Single-residue replacements in a nanobody against the microcephalin BRCT domain

Target, a BRCT domain of human microcephalin: YRGTLFADQPAMFVSPASSPPVAKLCELVHLCGGRVSQVPRQASIVIGPYSGKKKATVKYLSEKWVLDSITQHKVCAPENYLL

Starting nanobody (VHH): QVQLVESGGGMVQPGGSLRLSCAASGFGSNTLAMSWVRRAPGKGPEWVSSIFPLVDYTLYADSVKGRFTISRDNAKNTLYLQMNSLKPEDTALYYCAKTSLTPSGLRLDWGQGTQVTVSS

The site comprised two helical stretches of the target, around K24 to C32 and K64 to T71, bordered by loop residues including Y1, L5, P20 and H73. The starting nanobody met the helices mainly through CDR2, with L32 of CDR1 alongside, while CDR3 reached the target's N-terminal loop and H73. Residues are numbered sequentially along each chain, not by an antibody scheme.

All structures and binding effects described here were computed, not measured. Each step made one replacement in the best design so far.

1. Y57S replaced a CDR2 tyrosine that hydrogen-bonded to the backbone of target S19 and lay against S19, P20 and L67. Predicted binding was reduced. Serine only grazed target P20 and L67, and losing the ring's packing and hydrogen bond may have been the cost in this background, although binder N30 gained a hydrogen bond to target Y1. The starting design was retained.

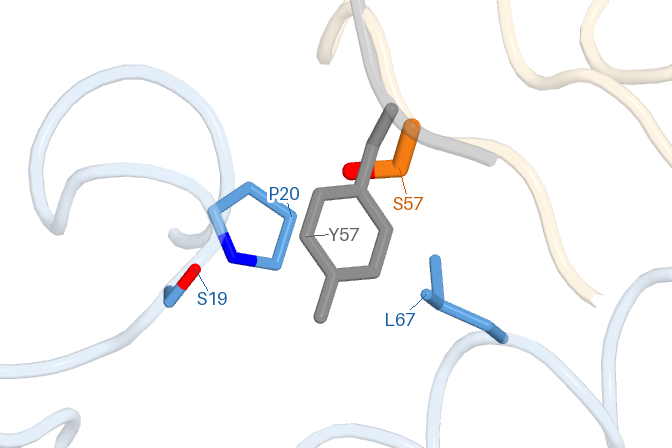
Y57S beside target S19, P20 and L67, with the old side chain gray, the new one orange and target residues blue. Here and below, any dashes link polar atoms that lie close in one sampled model; the text counts only contacts that most of the models share.

2. L54N put a small amide in place of the CDR2 leucine resting on target E27 and L28. The variant was a poorer predicted binder and was dropped. Asparagine made only faint contact with target K24, and binder K65 came close to the like-charged target K64. A short polar side chain probably suited the surface around L28 less well than leucine did.

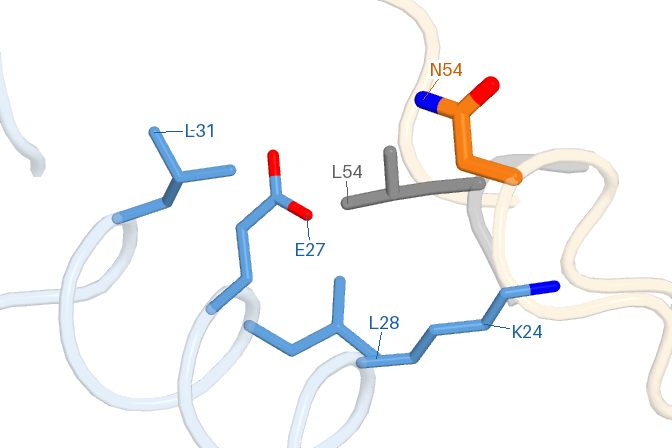
L54N with target K24, E27, L28 and L31.

3. L108V shortened a CDR3 leucine that touched target H73. Predicted binding was essentially unchanged, so leucine stayed. Valine still reached H73, suggesting that either aliphatic side chain could serve here. Elsewhere, the backbone of binder L106 gained a hydrogen bond to H73, while binder L54 lost contact with target E27 and L28.

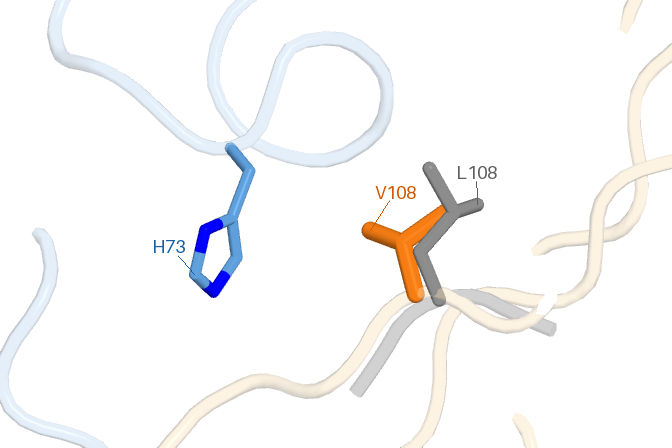
L108V next to target H73.

4. L54R introduced a positive charge where leucine met target E27 and L28. This design was predicted to bind about as well as the start and was not adopted. Arginine formed a salt bridge with target E27 and leaned on L31, but the backbone hydrogen bond from binder L101 to target Y1 disappeared. That loss, or the cost of desolvating the charges, may have offset the ion pair.

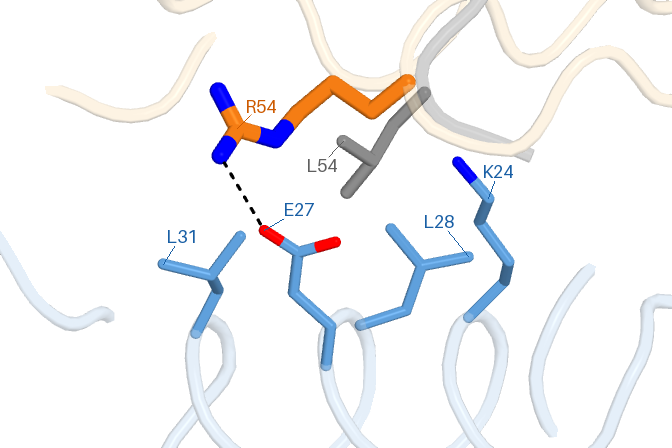
L54R with target K24, E27, L28 and L31.

5. T99H exchanged a CDR3 threonine that both touched and hydrogen-bonded to target H73. Predicted binding improved slightly, making this the best design so far. Histidine preserved the hydrogen bond and extended to target T71. The added reach plausibly helped, tempered by lost contacts between binder L101 and target L31 and between binder L108 and target H73.

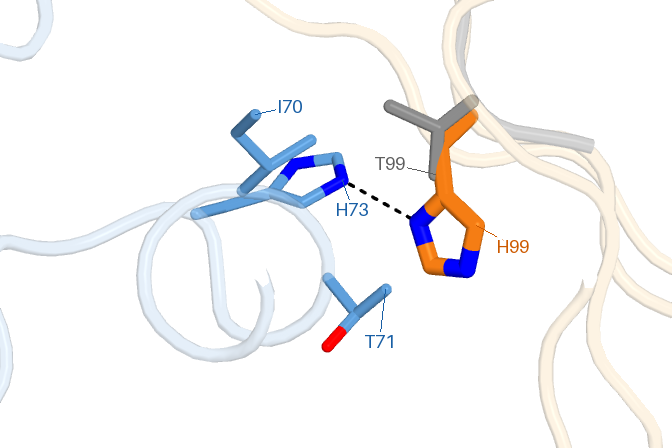
T99H near target I70, T71 and H73.

6. L54Y placed an aromatic ring at the leucine lying against target E27 and L28. The replacement was predicted to impair binding and was discarded. Tyrosine kept both contacts and added a hydrogen bond to E27, so its own interactions did not explain the result. Binder L59 lost contact with target K64, perhaps because CDR2 shifted to accommodate the ring.

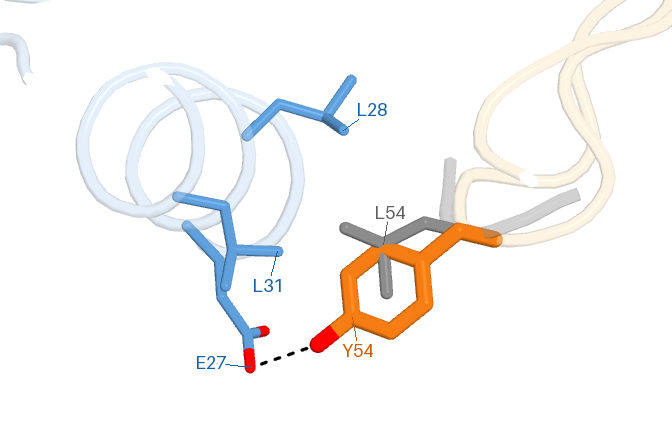
L54Y with target E27, L28 and L31.

7. H99W enlarged the histidine that contacted target T71 and hydrogen-bonded to H73. Predicted binding was greatly reduced, and histidine was kept. The complex could not be modelled reliably, leaving no contacts to interpret. The indole may simply have been too large for the space beside the end of the target helix.

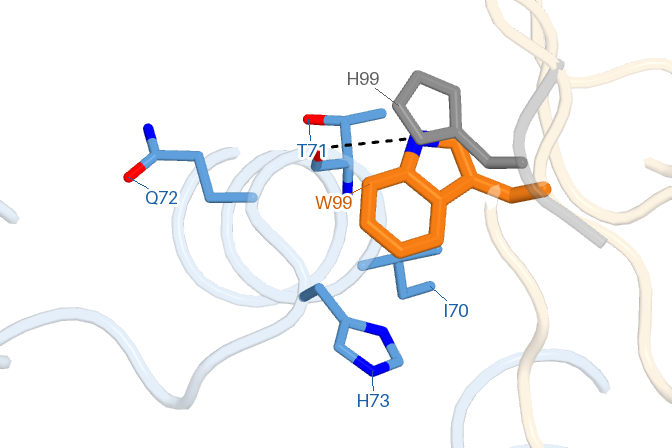
H99W with target I70, T71, Q72 and H73.

8. L106W substituted tryptophan for the CDR3 leucine touching target L5 and H73. The variant was predicted to bind more weakly and was set aside. Tryptophan held those contacts and also reached target I70, but binder H99 lost its hydrogen bond to target H73, and binder L59 left target K64. The extra bulk seemed to gain local packing at the expense of other interactions.

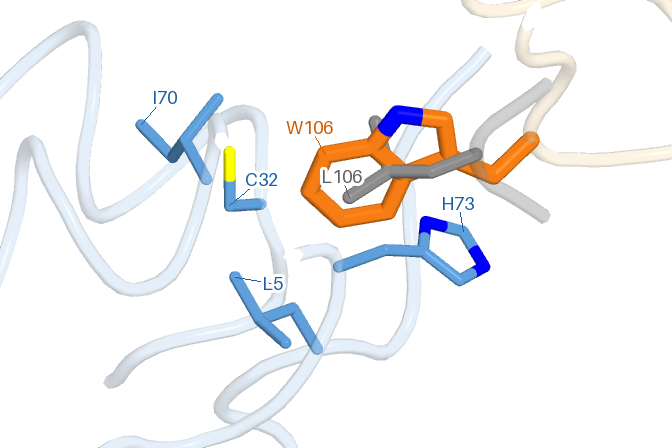
L106W among target L5, C32, I70 and H73.

9. Y57S, now in the design carrying H99, again removed the tyrosine that bonded to the target S19 backbone and covered S19, P20 and L67. Predicted binding was improved, and serine was carried forward. As in step 1, it only skimmed P20 and L67, but here binder L101 regained its contact with target L31. The local contacts did not explain the reversal. Since the two backgrounds differed only at position 99, the effect of this CDR2 replacement apparently depended on CDR3.

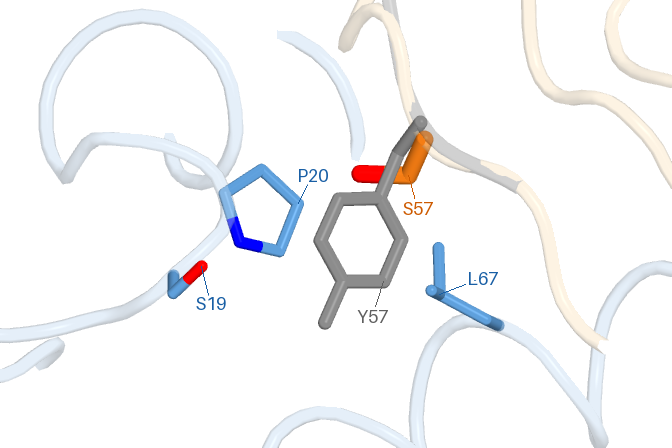
Y57S with target S19, P20 and L67.

10. N30I made a hydrophobic residue of a CDR1 asparagine that just brushed target Y1. The design was predicted to bind far worse, so asparagine remained. No trustworthy arrangement of the complex emerged, and the faint original contact could not account for so large an effect. Asparagine may have supported a loop conformation that β-branched isoleucine disfavored.

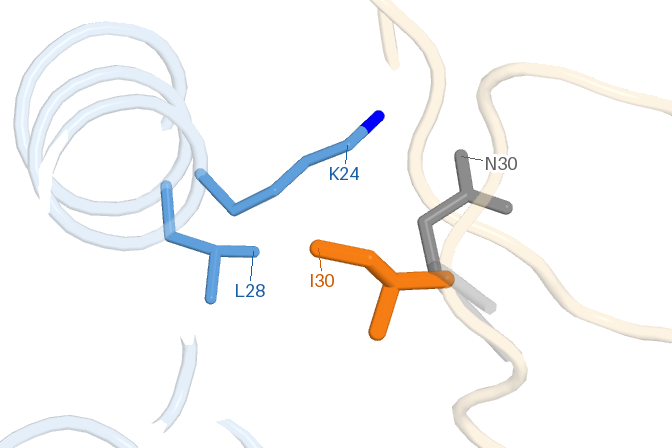
N30I with target K24 and L28, the old binder superimposed on the new pose.

11. S57I put a branched hydrocarbon in place of the serine that lightly touched target P20 and L67. Predicted binding was sharply reduced, and serine stayed. Isoleucine packed against both residues, and binder D56 gained a salt bridge to target K24. However, binder L54 came away from target E27 and L28, and binder V55 from target P20. Branching close to the backbone, absent in serine and tyrosine, may have displaced the rest of CDR2.

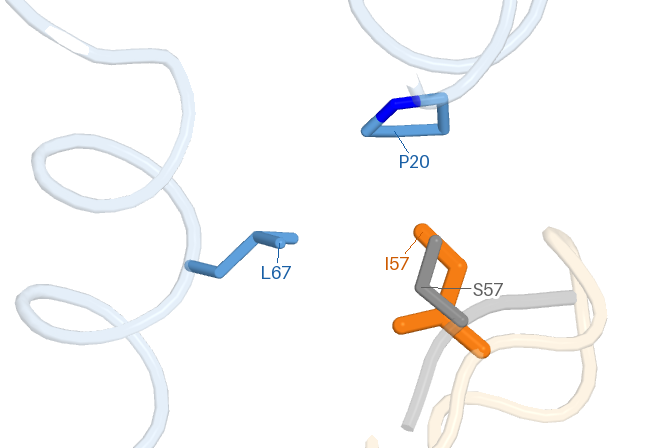
S57I beside target P20 and L67.

12. R107N removed the charge from a CDR3 arginine in marginal contact with target H73. The result was a slightly poorer predicted binder, which was not kept. Asparagine was equally peripheral. The small penalty may have been indirect, as binder K65 approached the like charge of target K64 and binder L101 traded target L31 for R2.

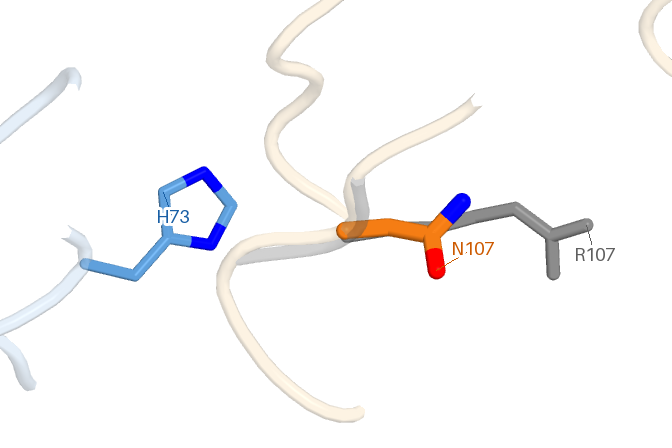
R107N next to target H73.

13. L32W enlarged the CDR1 leucine seated on target I70. This was predicted to impair binding severely, and leucine was retained. The nanobody could no longer be placed on the target with confidence. A likely reading was that the space over I70 accommodated leucine but not a rigid double ring.

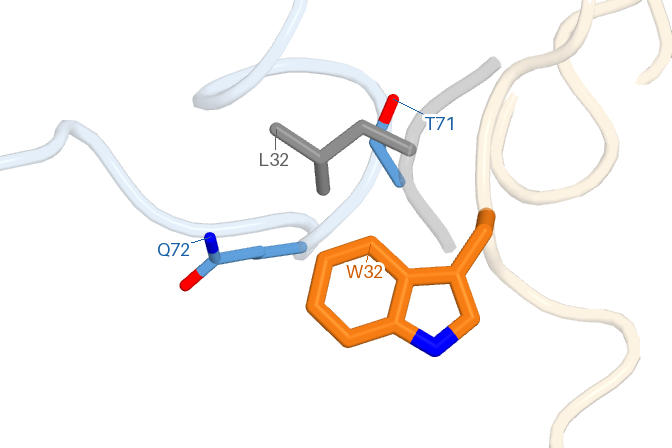
L32W with target T71 and Q72, the old binder overlaid on the new pose.

14. L54I swapped the leucine on target E27 and L28 for its isomer. The variant was predicted to bind more tightly and became the best design so far. Isoleucine kept L28 and released E27, while binder V55 reached target L25 and binder N30 hydrogen-bonded to target Y1. Given the results with asparagine, arginine and tyrosine, a compact nonpolar shape that let neighboring residues settle seemed more useful here than a polar bond to E27.

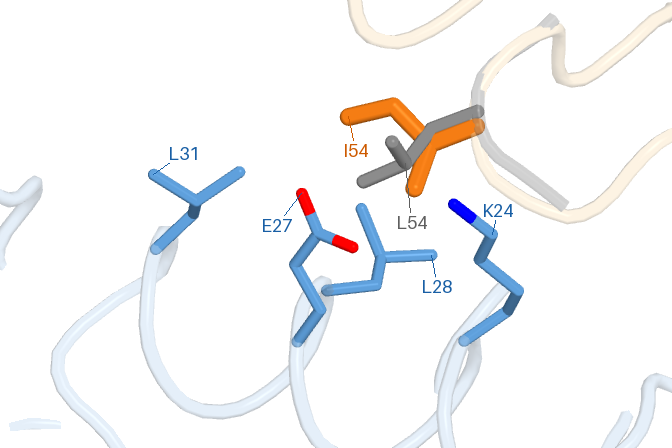
L54I with target K24, E27, L28 and L31.

15. H99N put a smaller amide at the histidine that lay against target T71 and hydrogen-bonded to H73. The replacement was predicted to improve binding and was adopted. Asparagine bonded instead to the backbone of target I70 and nestled against I70 and T71. Binder L101, L106 and L108 gained contacts with target R2, G3 and H73, respectively. Meanwhile binder F52 lost target I70, I54 lost target L28, and N30 lost its bond to target Y1. A short hydrogen-bond donor probably fitted the end of the helix well, letting CDR3 sit closer.

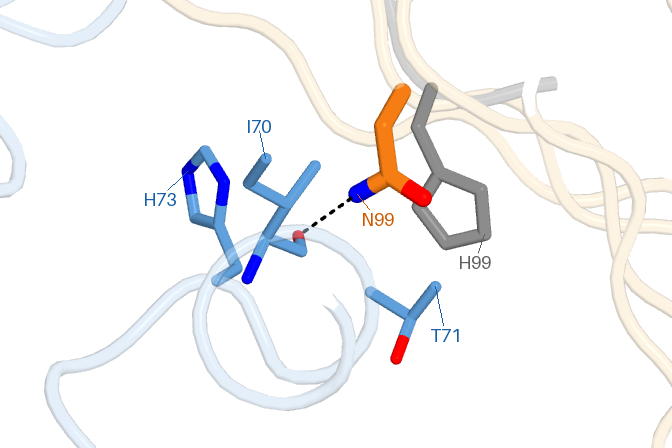
H99N near target I70, T71 and H73.

16. F52L removed the aromatic ring from a CDR2 residue resting on target L67 and T71. Predicted binding was reduced, so phenylalanine was kept. Leucine touched the same residues, and some packing appeared elsewhere, but binder N99 no longer packed against target I70. The broader, flatter ring may have filled this part of the interface more completely.

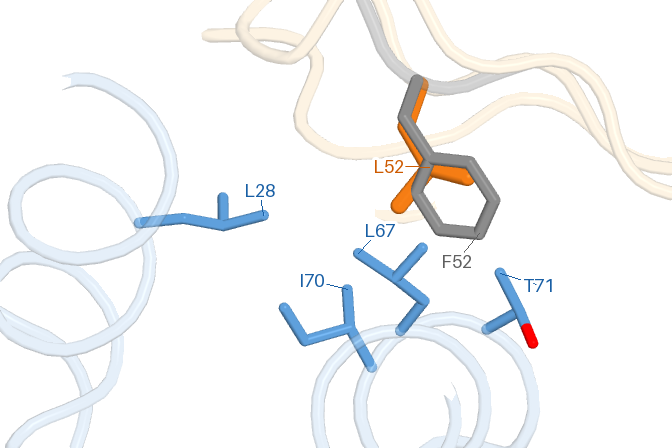
F52L among target L28, L67, I70 and T71.

17. V55W introduced tryptophan at the CDR2 valine tucked among target P20, K24 and L28. The variant was a far poorer predicted binder and was rejected. No dependable model of the complex was obtained. Valine appeared to occupy a small hollow, which an indole would probably overfill.

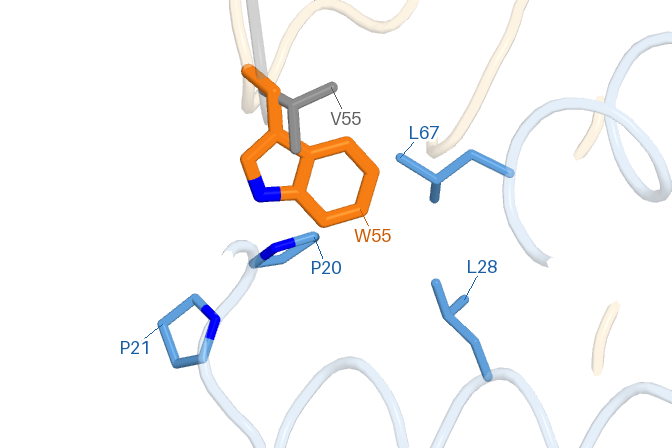
V55W with target P20, P21, L28 and L67, the old binder superimposed on the new pose.

The best design overall came from step 15 and carried L54I, Y57S and T99N, the last reached by way of histidine. It was predicted to bind far better than the start, and its interface was modelled with confidence.

Final nanobody: QVQLVESGGGMVQPGGSLRLSCAASGFGSNTLAMSWVRRAPGKGPEWVSSIFPIVDSTLYADSVKGRFTISRDNAKNTLYLQMNSLKPEDTALYYCAKNSLTPSGLRLDWGQGTQVTVSS

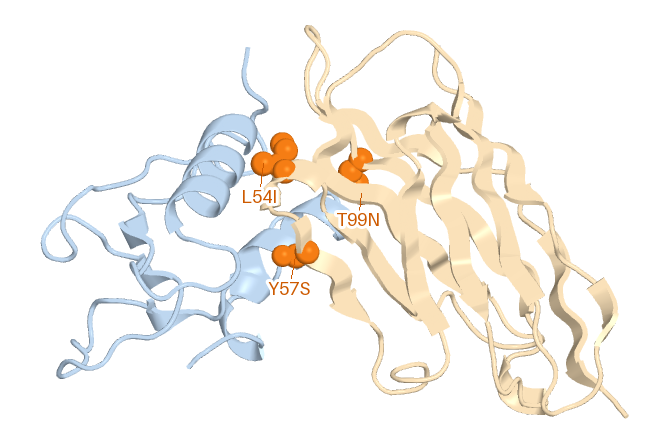
The whole final complex, with the target pale blue, the binder pale orange and side chains that differ from the start as orange spheres.

Against this target, the predictions favored a mostly hydrophobic interface of closely fitted side chains. On the helices, it was carried by binder L32 on target I70, F52 on target L67 and T71, V55 among target P20, K24 and L28, and L59 on target K64 and L67. Binder L101, P103 and L106 covered the target's N-terminal loop, and L108 met target H73. Binder positions 59, 101 and 103 were never varied, so their roles rested on modelled contacts alone.

The preferred binder side chains were an aromatic ring at 52, isoleucine at 54, and at 99 a small amide able to bond to the target I70 backbone. Serine was favored at 57 only after threonine 99 had been replaced, and either leucine or valine served at 108. The predictions argued against tryptophan at 32, 55, 99 and, less strongly, 106, and against isoleucine at 30 and 57. A salt bridge or hydrogen bond from position 54 to target E27 brought no predicted gain. Overall, they favored modest changes of shape that suited the neighboring loops over added bulk.